The binder, a 71-residue minibinder, covered a mostly helical surface of yeast U3 small nucleolar ribonucleoprotein protein IMP3, where leucines, isoleucines and a phenylalanine lay among lysines and other charged residues.

Target sequence: MVRKLKHHEQKLLKKVDFLEWKQDQGHRDTQVMRTYHIQNREDYHKYNRICGDIRRLANKLSLLPPTDPFRRKHEQLLLDKLYAMGVLTTKSKISDLENKVTVSAICRRRLPVIMHRLKMAETIQDAVKFIEQGHVRVGPNLINDPAYLVTRNMEDYVTWVDNSKIKKTLLRYRNQIDDFDFS

Starting binder: DDEEDEREAEILILLYKIFLALPGDEDEFEEIKEEVEEAIARVRSSPRLRRKFRHLVAEFERAQRRERRQQ

The two are predicted to dock like this:
């Protein structure tokens, strides 16, 4: 029988976890960069500025009459752009943008994060290494910049430069005991 | 209407900056760029708006410099 923790012991464990999380929370950019394996703090600030501009745009559009053709056109352009980027995953309204458009939402469009989601790499860090080593194409183009943002349409065209070469690299990396099989 | 031209220019400059900063279709971006350039031309042709919107015009010009670097 596993010893059950006393109530005050459970509270202490949760308090310790909370304090460690709050220490990291004091540096939001650092936490996001760690989660998505971002090396350049300027990328975080760039994405934060994009989010701010989107928020400002939505606010300025909301001040126009709801029936104004200019408002309707440009709200739809903004929503369509964010959907095409994959920042919005579902059909959304302008009122949804405050909650759905975040720095993390943009970070999830970075090539290594996409590769990890597509199961092309075991970790985001591995995906970053593969990109920097020149093993990855997006469509016809070799991309060696881990900051590359992948649109929804281009997700299907994220591929390896040379499948047989990549298979050999993956086998060496995984120490050949892995039951992974490209054949 | 100067007030309408002001609101439209502000909105279009923000839209231009957002589309410039994100990847996407070049035809899509060119349509936005044309619309912004027309709005800025209207601001420049009005002495009152030119004075009021010096900051917006400068913001647009900085964004255009960024675009040229991306090309």
């Amino acid at each position: 029988m596993v010893r059950k923790l006393k109530h005050h012991e459970q509270k202490l464990l949760k308090k310790v976890d909370f304090l460690e999380w709050k220490q990291d929370q004091g540096h939001r950019d650092t936490q996001v960069m760690r989660t998505y394996h971002i090396q350049n703090r300027e990328d975080y600030h760039k994405y934060n500025r994009i989010c701010g501009d989107i928020r400002r745009l939505a606010n300025k559009l909301s001040l126009l009459p709801p029936t104004d053709p200019f408002r309707r056109k440009h709200e739809q352009l903004l929503l369509d752009k964010l959907y095409a980027m994959g920042v919005l995953t579902t059909k959304s309204k302008i009122s949804d943008l405050e909650n759905k458009v975040t720095v993390s939402a943009i970070c999830r469009r970075r090539l290594p994060v996409i590769m990890h989601r597509l199961k092309m790499a075991e970790t985001i860090q591995d995906a970053v290494k593969f990109i920097e080593q020149g093993h990855v194409r997006v469509g016809p183009n070799l991309i060696n910049d881990p900051a590359y943002l992948v649109t929804r349409n281009m997700e299907d065209y994220v591929t390896w430069v040379d499948n047989s070469k990549i298979k050999k690299t993956l086998l060496r990396y995984r120490n050949q005991i892995d039951d992974f099989d490209f054949s | 209407d100067d007030e309408e031209d002001e609101r439209e220019a502000e909105i279009l400059i923000l839209l231009y900056k957002i589309f410039l900063a994100l990847p996407g279709d070049e035809d899509e971006f060119e349509e936005i760029k044309e619309e912004v350039e027309e709005a800025i031309a209207r601001v420049r042709s009005s002495p009152r708006l030119r004075r009021k919107f010096r900051h917006l015009v400068a913001e647009f010009e900085r964004a255009q410099r960024r675009e040229r670097r991306q090309q």

Every structure, and every call on whether an edit helped, hurt or left binding alone, came from computation rather than measurement. Each trial edited the best binder so far, called the parent sequence, and was compared with it.

## Trial 1: positions 11, 15 and 35

The edits were Ile11 to Tyr, Leu15 to Ser and Glu35 to Asp. In helix 1, Ile11 had nestled among target Leu57, Lys60, Leu61, Leu64 and Phe70, and Leu15 against Leu57 and His74. Glu35, in helix 2, had engaged target Lys73 and His74.

Predicted binding was about the same, so the parent sequence stayed. Tyr11 lost target Leu57 but hydrogen-bonded to the Lys60 backbone, Ser15 made little contact, and Asp35 kept only the Lys73 salt bridge. Gains and losses may have cancelled.

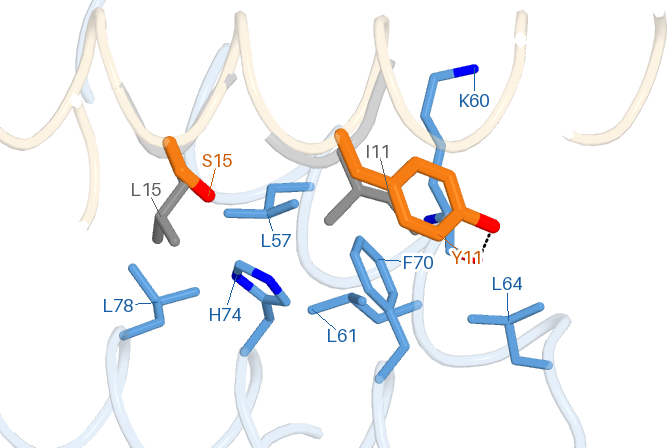
Ile11 to Tyr and Leu15 to Ser near target Leu57, Lys60 and His74, with old side chains gray, new ones orange and target residues blue. These views use one predicted model apiece and draw its polar contacts as dashes; the text counts only contacts that most of the models share.

## Trial 2: positions 8, 12 and 32

Glu8 to Gln, Leu12 to Gly and Ile32 to Val came together. Glu8 and Leu12 had rested on target Phe70, Leu12 also on His74, while Ile32 grazed Leu77.

The variant was predicted to bind similarly and was set aside. The binder shifted, with Gln8 still on target Phe70, Gly12 hardly reaching His74 and Val32 out of steady contact. New packing elsewhere along helix 1 may have compensated.

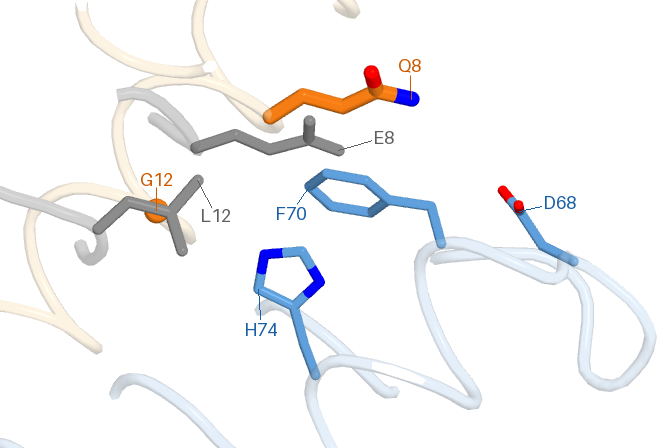
Glu8 to Gln and Leu12 to Gly near target Phe70 and His74, with the old binder overlaid on the new pose.

## Trial 3: positions 17, 18 and 22

This trial combined Lys17 to Thr, Ile18 to Phe and Leu22 to Trp. Lys17 had formed a salt bridge with target Asp53, Ile18 had touched target Asp53, Ile54 and Leu57, and the loop's Leu22 had met target Ile50, Lys81 and Met85.

Predicted binding was slightly worse, and the edits were dropped. Thr17 lost the bridge. Both rings reached additional hydrophobic residues, but binder Leu14 lost much of its packing, suggesting that their bulk displaced helix 1.

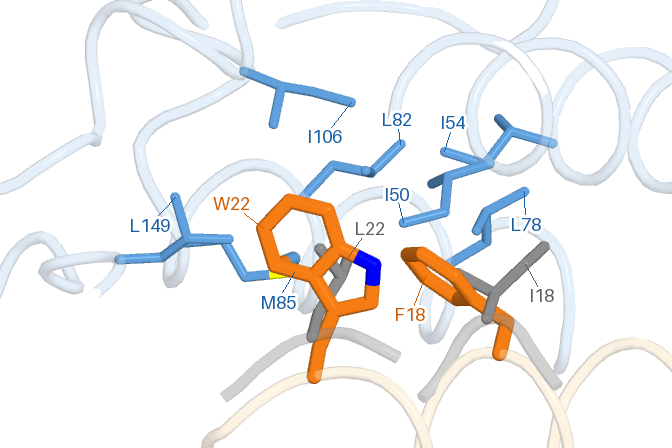
Ile18 to Phe and Leu22 to Trp near target Ile50, Ile54 and Met85.

## Trial 4: position 17

Lys17 to Tyr alone replaced the salt-bridge partner of target Asp53.

Modelled binding hardly moved, and the parent sequence stood. Tyr17 found no lasting contact, so the bridge appeared dispensable.

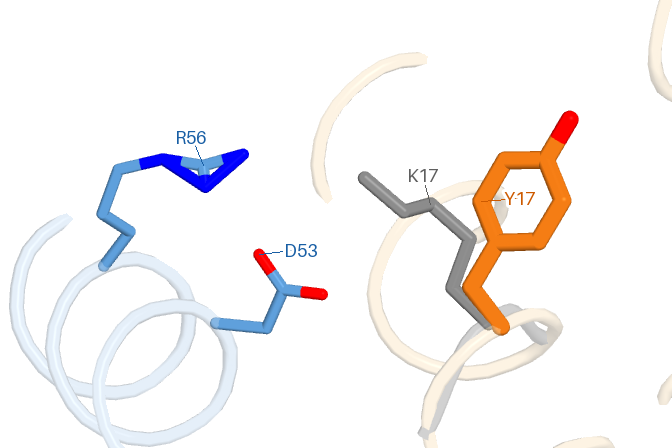
Lys17 to Tyr near target Asp53 and Arg56.

## Trial 5: positions 21, 28 and 67

The edits were Ala21 to Gly, Glu28 to Val and Glu67 to Asp. Ala21 had touched target Ile50, Glu28 had paired with target Lys81, and Glu67, in helix 3, had no steady partner.

Predicted to bind slightly better, this became the parent sequence. The new residues made little or no contact, but binder Leu15 gained target Leu77 and Leu78, and binder Phe19 gained Leu77. Closer hydrophobic seating may have helped, though no single edit could be credited.

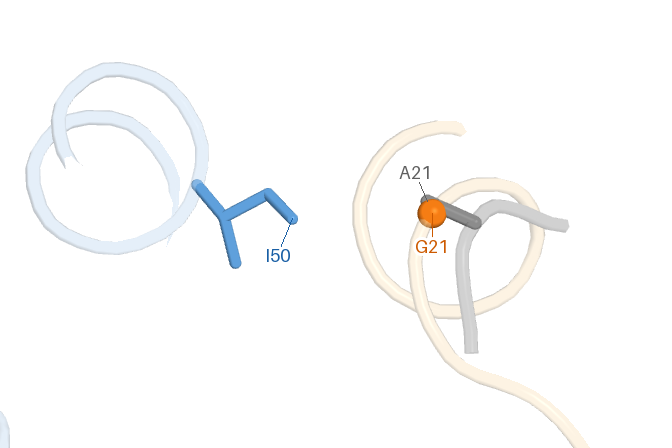
Ala21 to Gly near target Ile50, with the old binder overlaid on the new pose.

## Trial 6: position 11

Ile11 to Trp enlarged the residue lying among target Leu57, Lys60, Leu61, Leu64 and Phe70.

The design was predicted to bind slightly better, and the edit was kept. Trp11 retained only target Lys60, Leu61 and Leu64, and other contacts were lost, so the contacts did not explain the gain.

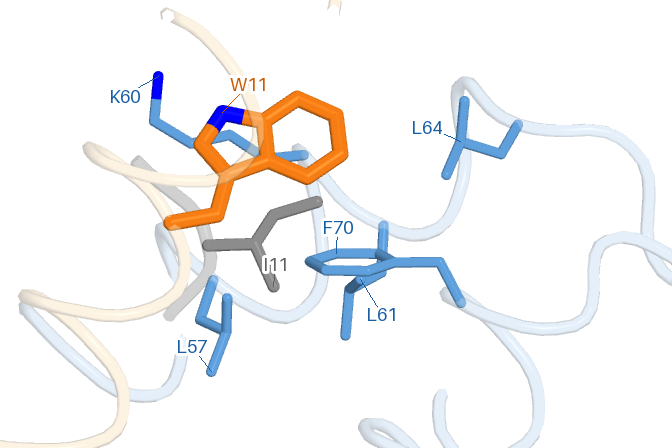
Ile11 to Trp among target Leu57, Lys60, Leu61, Leu64 and Phe70.

## Trial 7: positions 12, 19 and 21

Leu12 to His accompanied Phe19 to Tyr and Gly21 to Tyr. Leu12 had lain against target Phe70 and His74, and Phe19 against target Leu77 and Lys81, while Gly21 only skimmed the surface near Ile50.

Predicted binding was far worse, and the edits were discarded. His12 made only faint contact, Tyr19 traded packing on target Leu77 for a hydrogen bond to its backbone, and Tyr21 met target Ile50. Added polarity on a greasy surface, or crowding at position 21, may have been responsible.

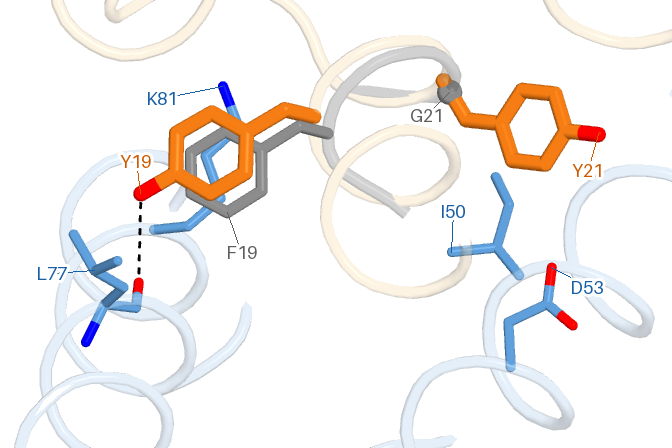
Phe19 to Tyr and Gly21 to Tyr near target Ile50, Leu77 and Lys81.

## Trial 8: positions 15 and 19

Leu15 to Val shortened a side chain touching target Leu57 and His74, and Phe19 to Gln removed the ring from target Leu77 and Lys81.

The pair was predicted to bind far worse and was not kept. Val15 reached only target Leu57, and Gln19 hydrogen-bonded to Lys81. That bond probably could not repay the lost hydrophobic packing.

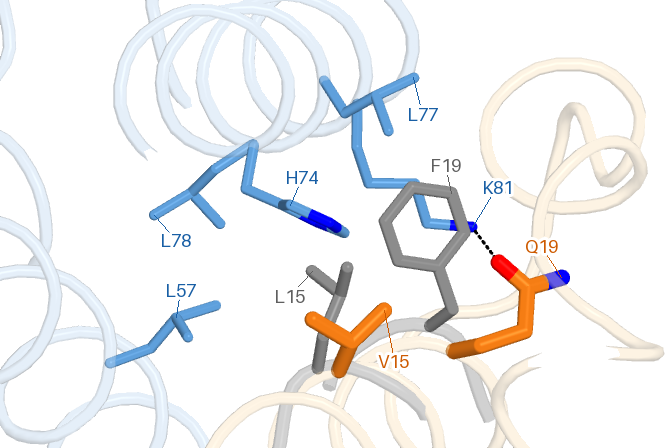
Leu15 to Val and Phe19 to Gln near target Leu57, His74, Leu77 and Lys81.

## Trial 9: positions 8, 12 and 50

Glu8 to Gln and Leu12 to Gly returned, now with Arg50 to Ala. Glu8 had touched target Phe70, Leu12 both Phe70 and His74, and binder Arg50 nothing consistently.

The prediction was essentially unchanged, leaving the parent sequence in place. Gln8 stayed on target Phe70, while Gly12 and Ala50 had no partners. Binder Arg7 and Trp11 gained Phe70, perhaps covering for the missing leucine.

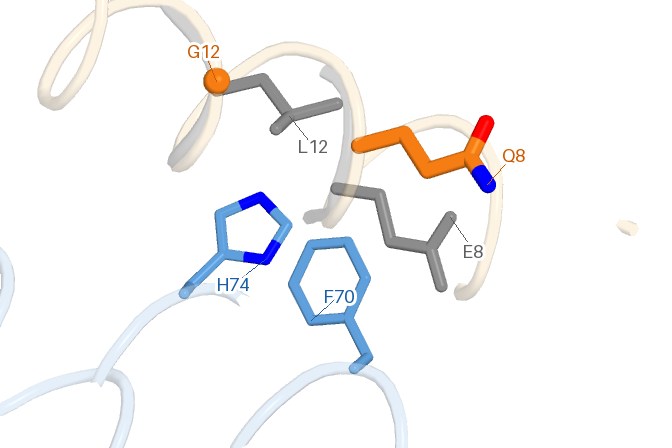
Glu8 to Gln and Leu12 to Gly beside target Phe70 and His74.

## Trial 10: positions 15, 19 and 21

The edits were Leu15 to Gln, Phe19 to Trp and Gly21 to Trp. Leu15 had contacted target Leu57 and His74, Phe19 had covered target Leu77 and Lys81, and Gly21 had brushed target Lys46, Ile50 and Leu149.

This design was predicted to bind worse and was dropped. Gln15 hydrogen-bonded to target His74, Trp19 kept the old ring's partners, and Trp21 leaned on target Lys46 and Ile50. Binder Gly24 lost its backbone hydrogen bond to target Lys81, so the larger rings may have disturbed the loop.

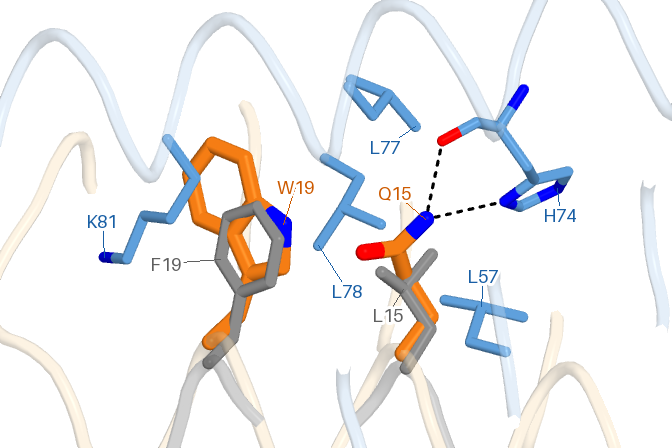
Leu15 to Gln and Phe19 to Trp near target His74, Leu77 and Lys81.

## Trial 11: position 8

Glu8 to Ile made a side chain resting on target Phe70 hydrophobic.

Binding was predicted to be worse, and the parent sequence remained. Ile8 still touched Phe70, but binder Glu10 lost its salt bridge to target Lys60, and binder Lys17, while regaining target Asp53, approached the like-charged Arg56. The cost may therefore have been indirect.

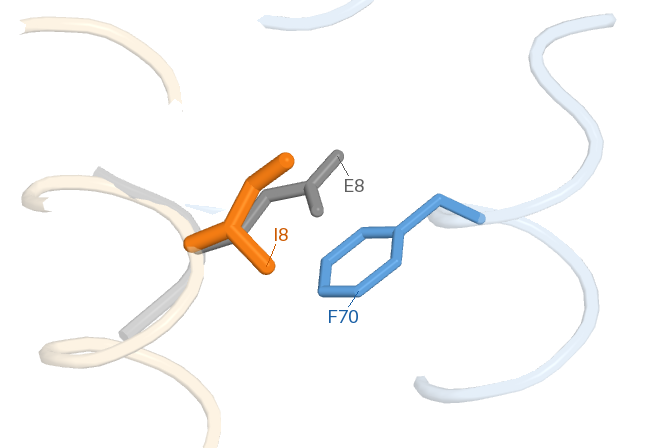
Glu8 to Ile beside target Phe70.

## Trial 12: positions 5, 7 and 8

Asp5 to Val, Arg7 to Gln and Glu8 to Gln removed charges early in helix 1. Asp5 had lacked a steady contact, Arg7 had grazed target Leu64, and Glu8 had lain on target Phe70.

The variant was predicted to bind better and became the parent sequence. The new residues scarcely met the target, but binder Trp11 gained target Phe70 and binder Lys17 regained target Asp53. Less charge near this hydrophobic patch may have helped, though the edits were not separated.

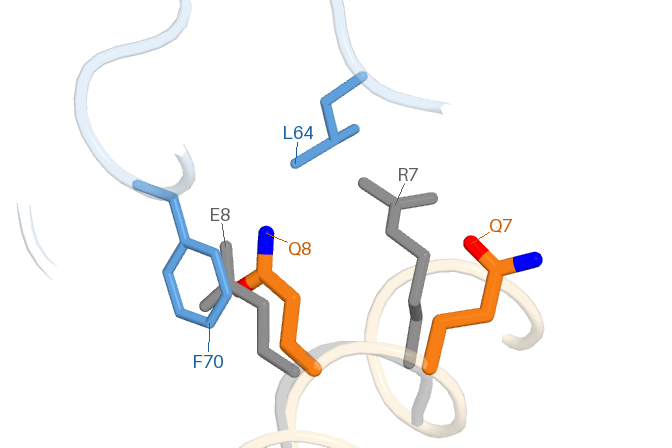
Arg7 to Gln and Glu8 to Gln near target Leu64 and Phe70.

## Trial 13: positions 8 and 19

Gln8 to Ala was paired with Phe19 to His. Gln8 had brushed target Phe70, and Phe19 had sat against target Leu77 and Lys81.

Predicted to bind far worse, the design was discarded. Ala8 made no steady contact, and His19 kept both neighbours, but binder Leu12 and Ile18 lost packing. The more polar histidine probably suited leucine and the lysine's hydrocarbon stem less well, although Ala8 may have contributed.

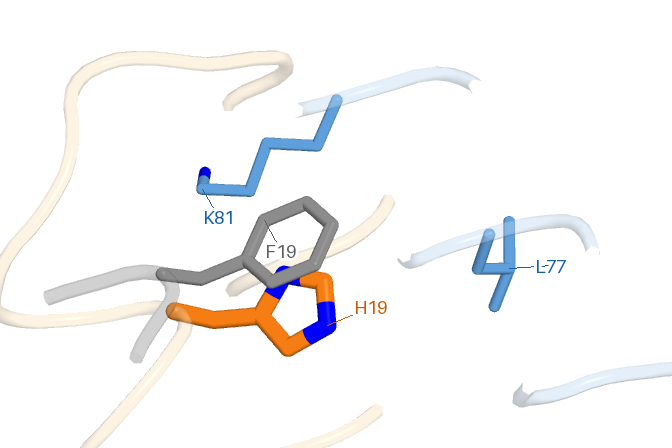
Phe19 to His beside target Leu77 and Lys81.

## Trial 14: positions 11 and 36

Trp11 to Ile came with Val36 to Ala. Trp11 had touched target Lys60, Leu61, Leu64 and Phe70, while Val36, in helix 2, had no steady target contact.

Predicted binding was better, and both edits were kept. Ile11 held those partners and recovered target Leu57. Since tryptophan had been slightly favored earlier, the preference may have depended on the intervening edits, or the gain may have come from Ala36.

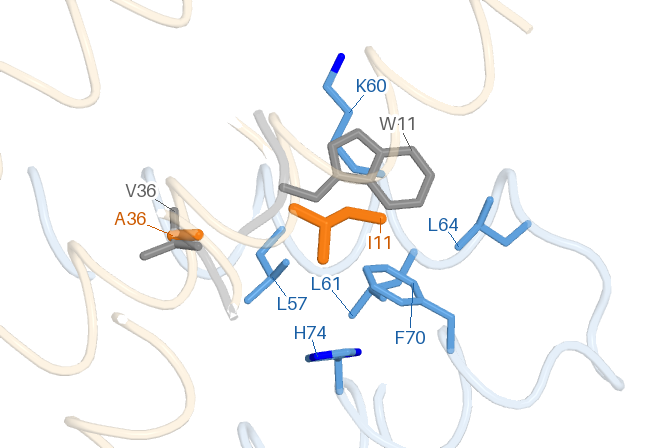
Trp11 to Ile and Val36 to Ala, with target Leu57, Leu61, Leu64 and Phe70.

## The resulting design

The design from trial 14 was the best overall and was predicted to bind far better than the start, with a confidently modelled interface. It carried Asp5 to Val, Arg7 to Gln, Glu8 to Gln, Ala21 to Gly, Glu28 to Val, Val36 to Ala and Glu67 to Asp.

Final binder: DDEEVEQQAEILILLYKIFLGLPGDEDVFEEIKEEAEEAIARVRSSPRLRRKFRHLVAEFERAQRRDRRQQ

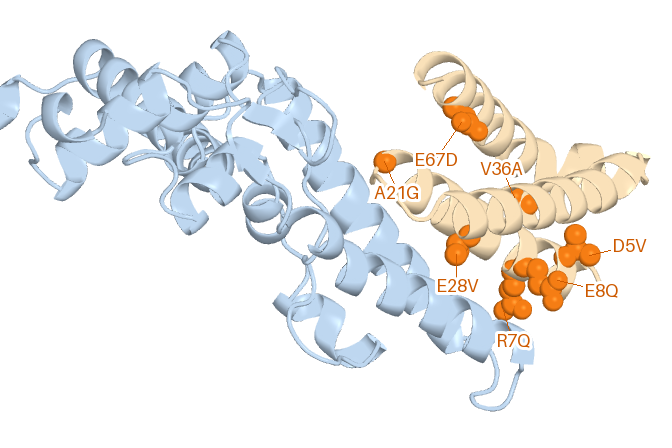
The final complex, with the target pale blue, the binder pale orange and side chains that differ from the start as orange spheres.

The predictions favored a hydrophobic face on binder helix 1: Ile11 between target Leu57 and Phe70, Leu15 and Ile18 over target Leu57 and Leu78, and Phe19 against target Lys81. The binder's loop added Leu22 and Pro23 on target Met85 and backbone hydrogen bonds to Lys81. Around this core, acidic binder residues Glu10, Asp25, Glu31 and Glu35 paired with target lysines.

The predictions also favored, in combination with other edits, neutral polar residues at binder positions 7 and 8 and small ones at 21 and 36, while Leu12 and Lys17 appeared replaceable. They disfavored isoleucine at 8 and every design that replaced Phe19 or put large rings at 18, 21 or 22, although those latter changes were never tested alone.